The target was a DUF5655 domain-containing protein from Eubacteriales. Its binding site was a mostly helical surface of alanines and larger hydrophobic residues, with a few polar side chains among them.

Target sequence: MDVLRFFDRRPRELELYQAFAAKVLAARPDTHIRVLKSQITLENRHGFAFVSLPRRKVGEPSVVVSIGLPYRISSPRIWMAVEPYPNRWTHHLLLSDETQLDAELMGWITEAAAFAAAK

Starting nanobody (VHH) sequence: QVQLVESGGGLVQAGDSLRLACAASGITVSKYLMGWFRQAPGKEREYIARIFGSLSITYYADSVKGRYTISRDNAKNTAYLQMNSLKPEDTANYYCAATFVVKSLKAEEDYDYWGQGTQVTVSS

The predicted pose of the binder on its target:
Amino acid sequence: MDVLRFFDRRPRELELYQAFAAKVLAARPDTHIRVLKSQITLENRHGFAFVSLPRRKVGEPSVVVSIGLPYRISSPRIWMAVEPYPNRWTHHLLLSDETQLDAELMGWITEAAAFAAAK
Amino acid sequence: QVQLVESGGGLVQAGDSLRLACAASGITVSKYLMGWFRQAPGKEREYIARIFGSLSITYYADSVKGRYTISRDNAKNTAYLQMNSLKPEDTANYYCAATFVVKSLKAEEDYDYWGQGTQVTVSS
């Protein structure tokens, strides 16, 4: 499975994903990227971040970034958070612009990678 | 037809600086992952640096970190490698490479397009 097929006819979403992936890889060079049918997984020992397409129409081209942490983030940037298992929170946020790849988001990525590596 | 043409190599003394250029056609450097590799005689090709996207996201191999800077001029569709504090062990053929999809950090097999190389020789 490849990234071009995942983002077929979605050039802006592809640009957003590529910027996200490049930034994660620059900070975490040991990251492995795996492209699945409905999501792209960024992983070390386990998946720590995921990229997917919004299921419903949103106002502008966007990707969904999903992050696994042992606690709930209380930020308005979190579109939705679910706890499928005790102390395992999955957070979903929209990425619609490269400037949203900021220190706050990268800080959450750092924590998610550490959490995934300790499992 | 994608073409990458390196230039700016030559013979320099240890401690000198040199700037390599990679003029691209058939791709837009601002939308591609641009990288530099080098190959010394009798050695495998070595990853050096890469740059991606509107945020100019960079990464450098430890062997050149602090001495080399990768950059682009999007108006000229050209990538650059500024090499400072050159050492004899930097002697190599330097290659520009490009790919559209960001996959891994250092794997040469992830790059779709390659230049012919430009020779840098650093004498002691």
């Amino acid at each position: 499975m490849d990234v071009l097929r995942f983002f077929d006819r979605r050039p802006r979403e592809l640009e957003l994903y590529q910027a996200f992936a490049a930034k994660v890889l620059a900070a975490r060079p040991d990251t492995h990227i795996r492209v699945l049918k409905s999501q792209i997984t960024l992983e070390n020992r386990h998946g720590f971040a995921f990229v997917s397409l919004p299921r419903r129409k949103v106002g502008e081209p966007s990707v969904v970034v999903s992050i696994g942490l042992p606690y709930r983030i209380s930020s308005p940037r979190i579109w939705m958070a679910v706890e499928p298992y005790p102390n395992r929170w999955t957070h979903h946020l929209l990425l619609s612009d490269e400037t949203q790849l900021d220190a706050e988001l990268m800080g959450w990525i750092t924590e998610a990678a550490a959490f995934a590596a300790a499992k | 037809q994608v073409q990458l043409v390196e230039s700016g190599g030559g013979l320099v003394q240890a401690g000198d600086s040199l700037r390599l250029a990679c003029a691209a056609s058939g791709i837009t450097v601002s939308k591609y992952l641009m990288g530099w590799f080098r190959q010394a005689p009798g050695k495998e090709r070595e990853y050096i640096a890469r740059i991606f996207g509107s945020l100019s996201i960079t990464y450098y191999a430890d062997s050149v970190k602090g001495r080399y800077t990768i950059s682009r001029d999007n108006a000229k569709n050209t990538a650059y490698l500024q090499m400072n504090s050159l050492k004899p062990e930097d002697t190599a053929n330097y290659y520009c490479a490009a790919t559209f999809v960001v996959k891994s950090l250092k794997a040469e097999e992830d790059y779709d397009y390659w230049g012919q190389g430009t020779q840098v020789t650093v004498s002691s």

Every structure and outcome here was computed, with no measured affinity behind it. Numbering is sequential along each chain and follows no antibody scheme.

In the starting model, the binder's CDR2 laid F52, I57 and Y59 along the target stretch from Q18 to P29, with L55 against target E98. From CDR3, F100 and V101 covered target V3, L4 and L14, V102 sat on the helix around A21, and L105 reached P29. Each round edited the parent sequence, meaning the best design up to that point.

Round 1 made two replacements, L to M at position 55 in CDR2 and S to R at position 104 in CDR3. L55 had rested on target E98, while S104 only grazed L25. Predicted binding was stronger, and both were carried into the parent sequence. M55 reached target T99 as well as E98, whereas R104 still only brushed L25. The longer, flexible methionine may have fitted this edge better, but neither replacement was tested alone.

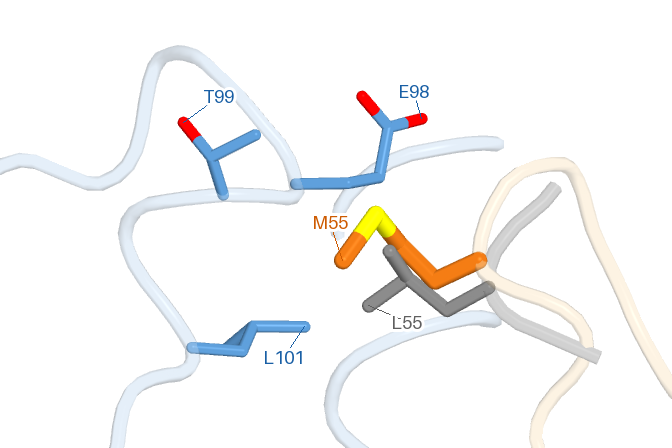
L to M at position 55, with the old side chain in gray, the new one in orange and target E98, T99 and L101 in blue. In every panel, a dashed line is a polar contact in that particular model; the description keeps to bonds found in a majority of the models.

Round 2 changed V to L at position 102 and L to M at position 105, both in CDR3. V102 had contacted target Q18, A21 and A22, and L105 lay against L25 and P29. The result was a large predicted loss. L102 kept the backbone hydrogen bond to target Q18 but traded packing on that residue for L25, while M105 added A26. Longer side chains may have reached new neighbors at the cost of a close fit.

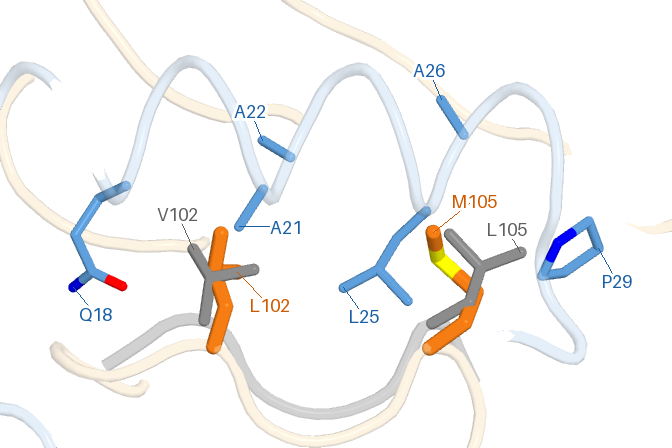
V to L at position 102 and L to M at position 105, with target Q18, A21, A22, L25, A26 and P29.

In round 3, the replacement was G to K at position 53, a CDR2 residue with no lasting target contact. The modelled interaction became much weaker, and the binder could not be placed reliably. Glycine takes little room and permits unusual backbone angles, so lysine may have crowded or reshaped the loop.

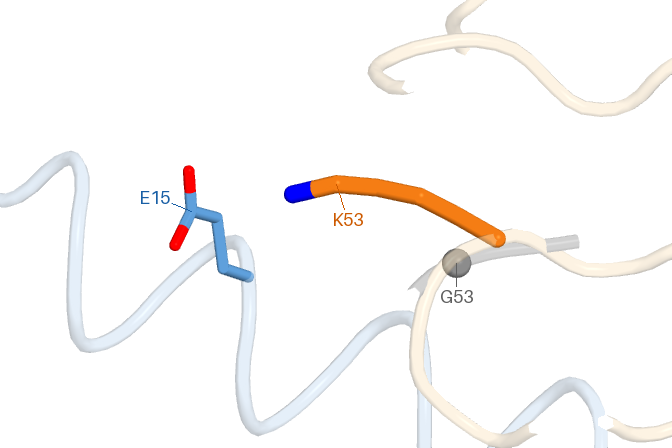
G to K at position 53 near target E15, with the variant superimposed on the parent's pose.

Round 4 combined F to Y at position 52 with T to P at position 58 in CDR2. F52 had covered target Q18, A19 and A22, and T58 had only skimmed A26. The pair was computed to be strongly unfavorable, leaving no dependable binding geometry. A hydroxyl buried without a partner or a backbone constrained by proline could each have been responsible.

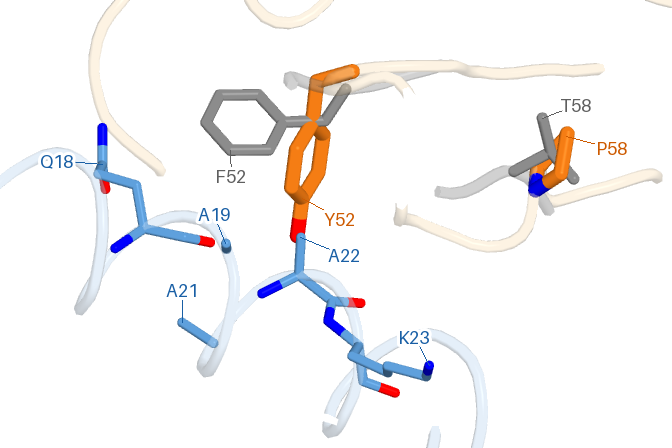
F to Y at position 52 and T to P at position 58, overlaid on the parent's pose beside target Q18, A19, A21, A22 and K23.

Round 5 tried V to A at position 102, where valine sat against target Q18, A21 and A22. Predicted binding was far weaker, and the model settled on no clear arrangement. Since this replacement stood alone, it suggested that valine's two methyl groups filled important space over the target's small alanines.

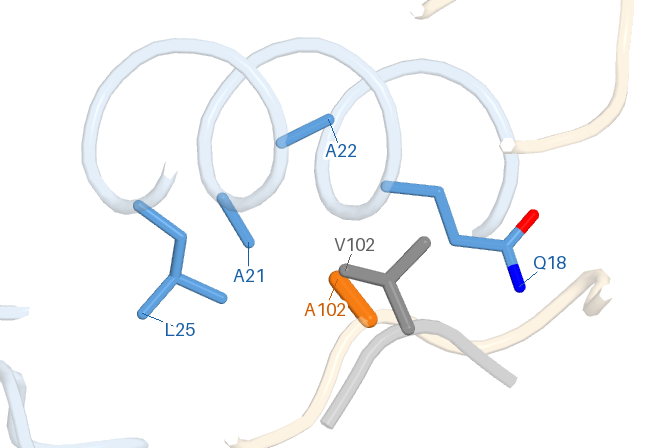
V to A at position 102, facing target Q18, A21, A22 and L25.

Round 6 changed F to M at position 100 in CDR3. The ring had lain on target L4 and L14, with the backbone hydrogen-bonded to Q18. A predicted loss followed. M100 preserved the hydrogen bond but lost both leucine contacts, and binder L105 came away from target L25. A thin, flexible chain apparently could not replace the ring's broad hydrophobic face.

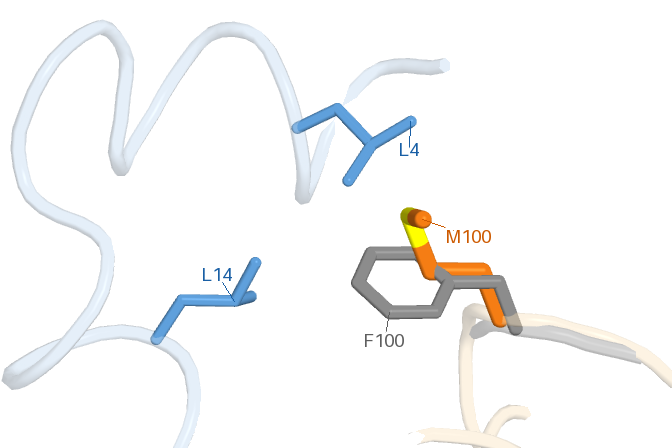
F to M at position 100, beside target L4 and L14.

Round 7 paired S to G at position 56 in CDR2 with V to I at position 101 in CDR3. S56 had no regular partner, while V101 touched target V3 and L4. The modelled interaction weakened sharply. I101 kept those partners and G56 gained none, but the binder shifted, losing the hydrogen bond from its R50 to the target's A22 backbone and the contact of its L105 with L25. Either extra bulk or a looser CDR2 might have moved it.

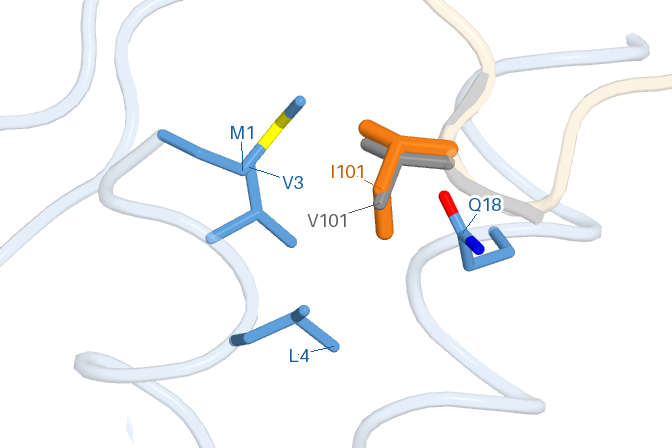
V to I at position 101, among target M1, V3, L4 and Q18.

Two CDR2 aromatics changed in round 8: F to S at position 52 and Y to H at position 59. F52 had rested on target Q18, A19 and A22, and Y59 on A26 and P29. Predicted binding was much weaker, and no trustworthy complex emerged. Smaller, more polar residues probably left too little surface to cover the alanine-rich helix.

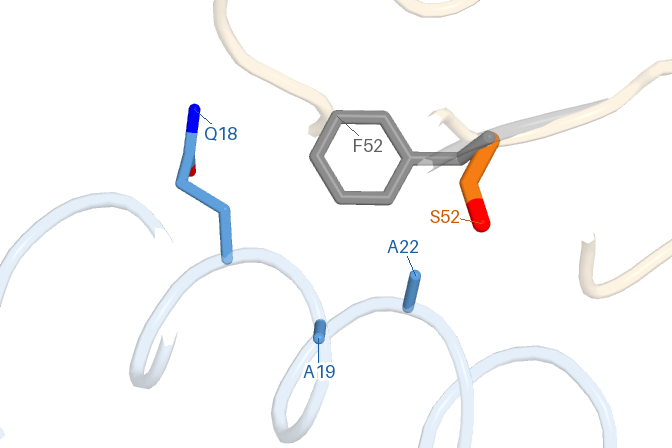
F to S at position 52, placed on the parent's pose with target Q18, A19 and A22.

Round 9 brought together F to Q at position 52 and L to M at position 105. The phenylalanine had spanned target Q18, A19 and A22, and the leucine L25 and P29. This was computed to be highly unfavorable. Q52 retained only target A22, M105 added A26, and binder M55 lost T99. Reduced coverage by the polar glutamine was a plausible cause, though M105 could have contributed.

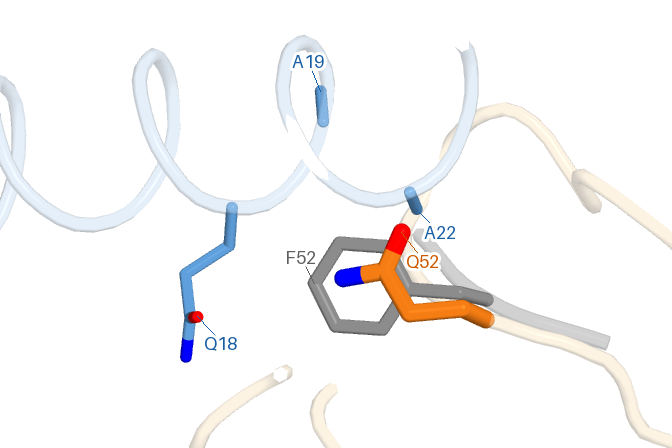
F to Q at position 52, against target Q18, A19 and A22.

Round 10 introduced K to N at position 31 in CDR1 and V to T at position 102. K31 had made no consistent contact, whereas V102 met target Q18, A21 and A22. The predicted loss was large, and the binder's placement became uncertain. Threonine resembles valine in shape but puts a hydroxyl in place of a methyl, which may have been costly to bury against alanines. An effect of N31 could not be excluded.

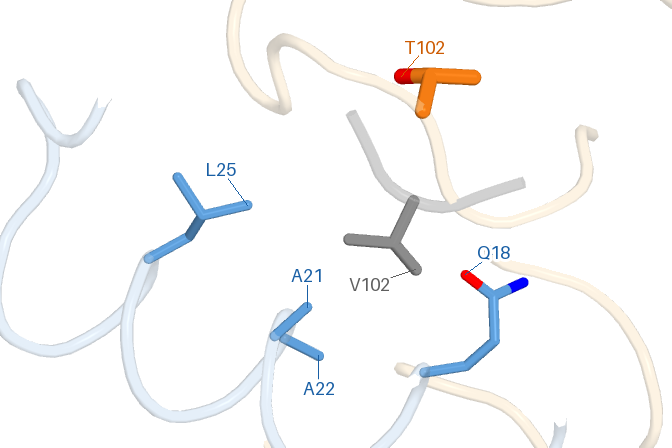
V to T at position 102, superimposed on the parent's pose near target Q18, A21, A22 and L25.

In round 11, the replacement was R to Y at position 104, where arginine had lightly touched target L25. The modelled interaction got far weaker. Y104 gained a contact with target H32, so the contacts did not explain the outcome. This peripheral position may have been better served by a flexible, charged side chain than by a ring.

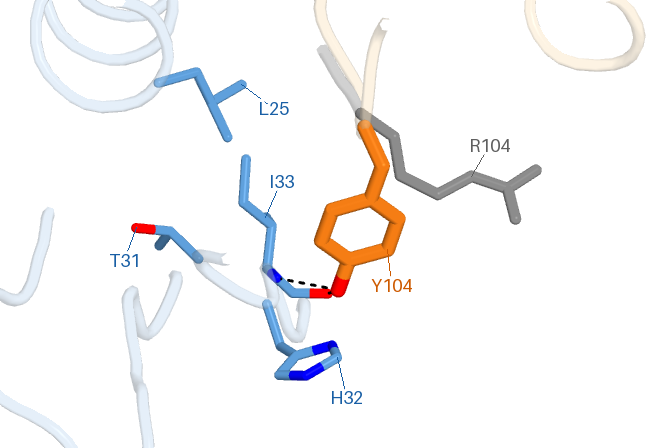
R to Y at position 104, with target L25, T31, H32 and I33.

Round 12 changed S to A at position 54 in CDR2 and R to H at position 104. The old residues had only glancing contacts, with target E98 and L25 respectively. Predicted binding weakened greatly. A54 had no stable partner, and H104 leaned on target H32 as tyrosine had. That fitted the idea that rings suited position 104 poorly, although removing the serine hydroxyl may also have mattered.

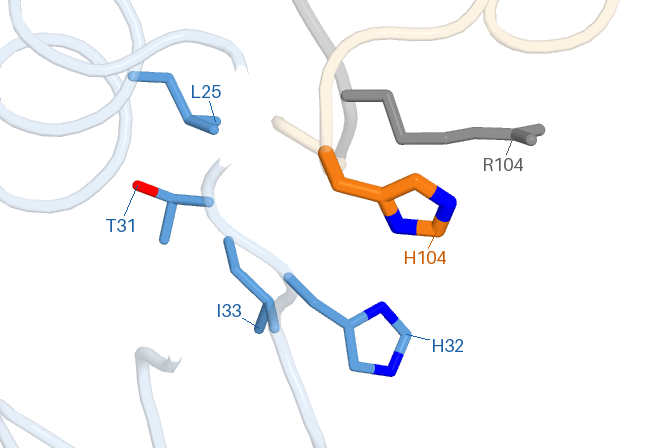
R to H at position 104, with target L25, T31, H32 and I33.

Round 13 joined K to V at position 31 with T to E at position 58. K31 had no persistent contact, and T58 just reached target A26. The combination was computed to be very unfavorable and gave no well-defined complex. Such sparse contacts offered no explanation, though both replacements made the binder more negative and either could have altered a loop.

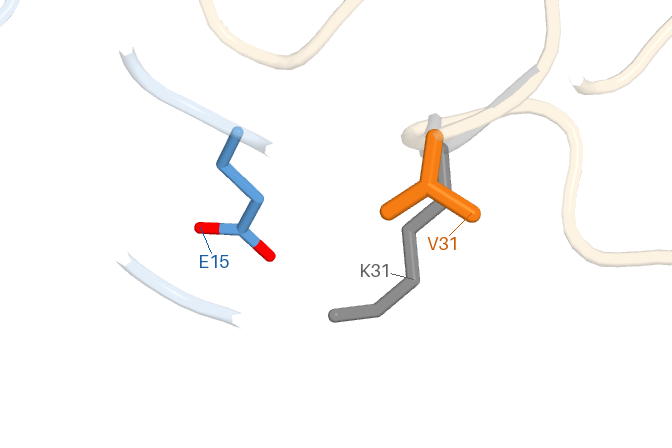
K to V at position 31, overlaid on the parent's pose near target E15.

Round 14 tried L to I at position 105, where leucine lay against target L25 and P29. This produced a predicted gain, and I105 joined M55 and R104 in the parent sequence. Isoleucine kept the same partners, while binder R50 lost its hydrogen bond to the target's A22 backbone and binder M55 lost T99. The contacts therefore did not account for the gain. Branching nearer the backbone may have steadied CDR3 or improved its fit.

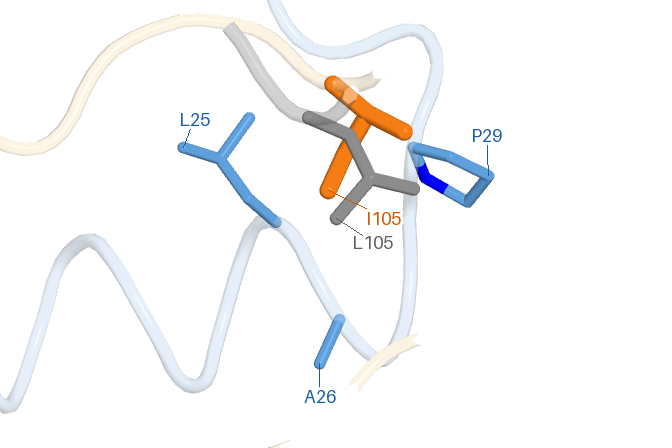
L to I at position 105, beside target L25, A26 and P29.

Round 15 made the CDR3 replacements K to L at position 103 and I to L at position 105. K103 had grazed target L25, and I105 had rested on L25 and P29. The modelled interaction was much weaker, with no reliable placement. Leucine at position 105 had supported a defined complex before, which pointed to L103 as the main cause. Lysine may have helped by keeping that part of the loop turned toward water.

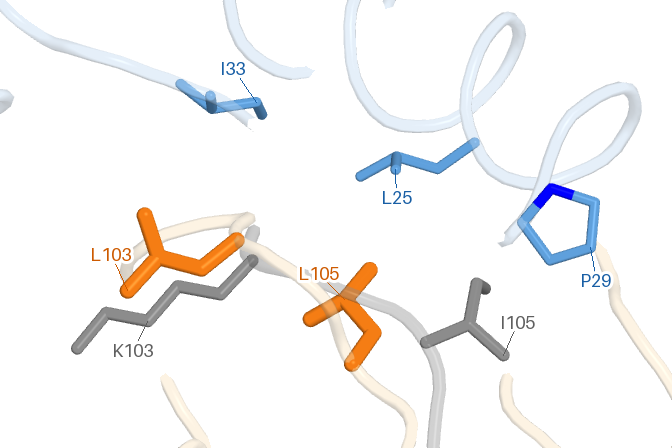
K to L at position 103 and I to L at position 105, near target L25, P29 and I33.

Round 16 changed I to W at position 57, a CDR2 residue seated on target A19, A22 and K23. A large predicted loss resulted, and the binding geometry was unresolved. The bulky indole probably could not fit where isoleucine had lain close to the helix.

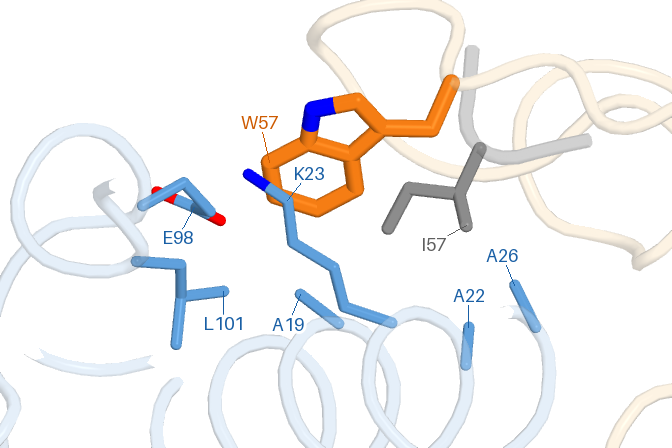
I to W at position 57, with target A19, A22, K23, A26, E98 and L101.

Round 17 combined R to L at position 50 and I to V at position 57 in CDR2. R50 had brushed target A22 and L25, while I57 contacted A19, A22 and K23. Predicted binding was far weaker, and no convincing orientation was found. Valine may have left a gap, or the loss of arginine's charge and hydrogen-bonding ability may have unsettled the surrounding residues.

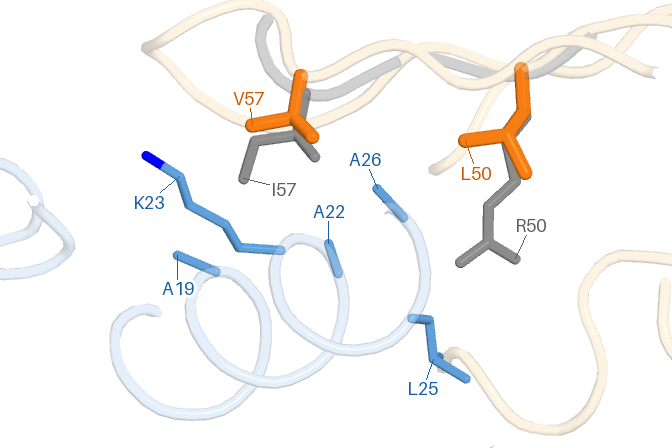
R to L at position 50 and I to V at position 57, set on the parent's pose beside target A19, A22, K23, L25 and A26.

Round 18 paired F to W at position 100 with I to Q at position 105. F100 had covered target L4 and L14 and bonded to Q18 through its backbone, and I105 had met L25 and P29. The pair was computed to be strongly unfavorable, and the model could not position the binder with confidence. An oversized ring, a polar amide on a hydrophobic patch, or both could have been the cause.

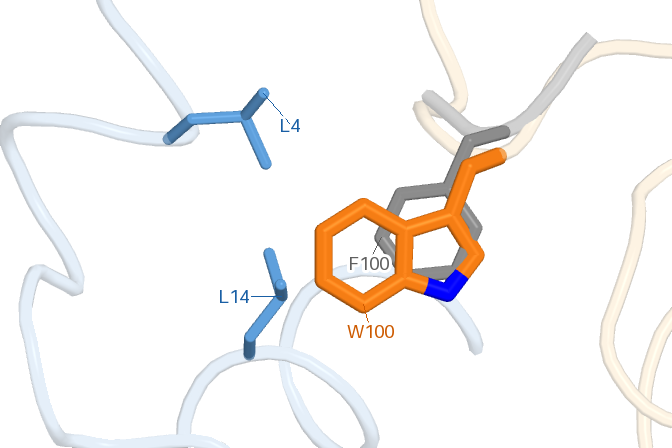
F to W at position 100, beside target L4 and L14.

The best design overall came from round 14. It carried L to M at position 55, S to R at position 104 and L to I at position 105. Its predicted binding was much stronger than that of the starting nanobody, and its interface was modelled with confidence.

Final sequence: QVQLVESGGGLVQAGDSLRLACAASGITVSKYLMGWFRQAPGKEREYIARIFGSMSITYYADSVKGRYTISRDNAKNTAYLQMNSLKPEDTANYYCAATFVVKRIKAEEDYDYWGQGTQVTVSS

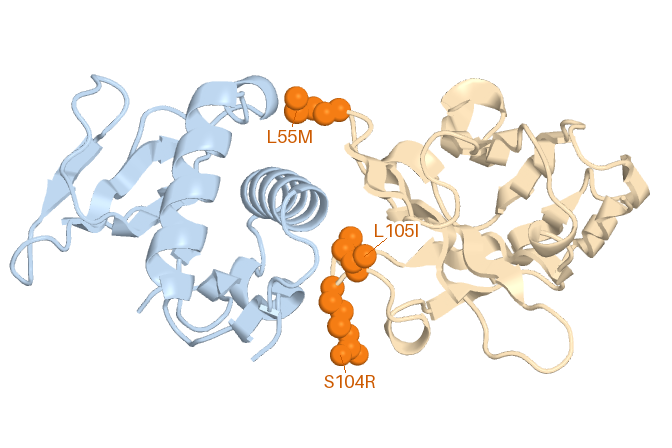
The whole final complex, with the target in pale blue, the binder in pale orange and the side chains that differ from the start as orange spheres.

Taken together, the predictions favored closely sized hydrophobic side chains over the target's helices. In CDR3, that meant phenylalanine at position 100 on target L4 and L14, valine at 101 on V3 and L4, valine at 102 on Q18, A21 and A22, and isoleucine at 105 on L25 and P29. The backbones of binder F100 and V102 both hydrogen-bonded to target Q18. In CDR2, the favored set was aromatic F52 and Y59 with branched I57 along the target stretch from Q18 to P29, plus flexible M55 beside E98. Single replacements supported the choices at positions 57, 100, 102 and 105, while those at 52, 55, 59 and 101 rested on paired changes.

At the binder's margins, the predictions favored keeping G53 and the charged K103 and R104, despite their having little or no target contact. They argued against shrinking V102, removing the ring of F100, or placing bulky aromatics at positions 57 and 104, and less directly against polar replacements at 52, 102 and 105. Reaching an additional target residue was a poor guide to predicted binding, which appeared to depend more on how well each side chain fitted the space it had.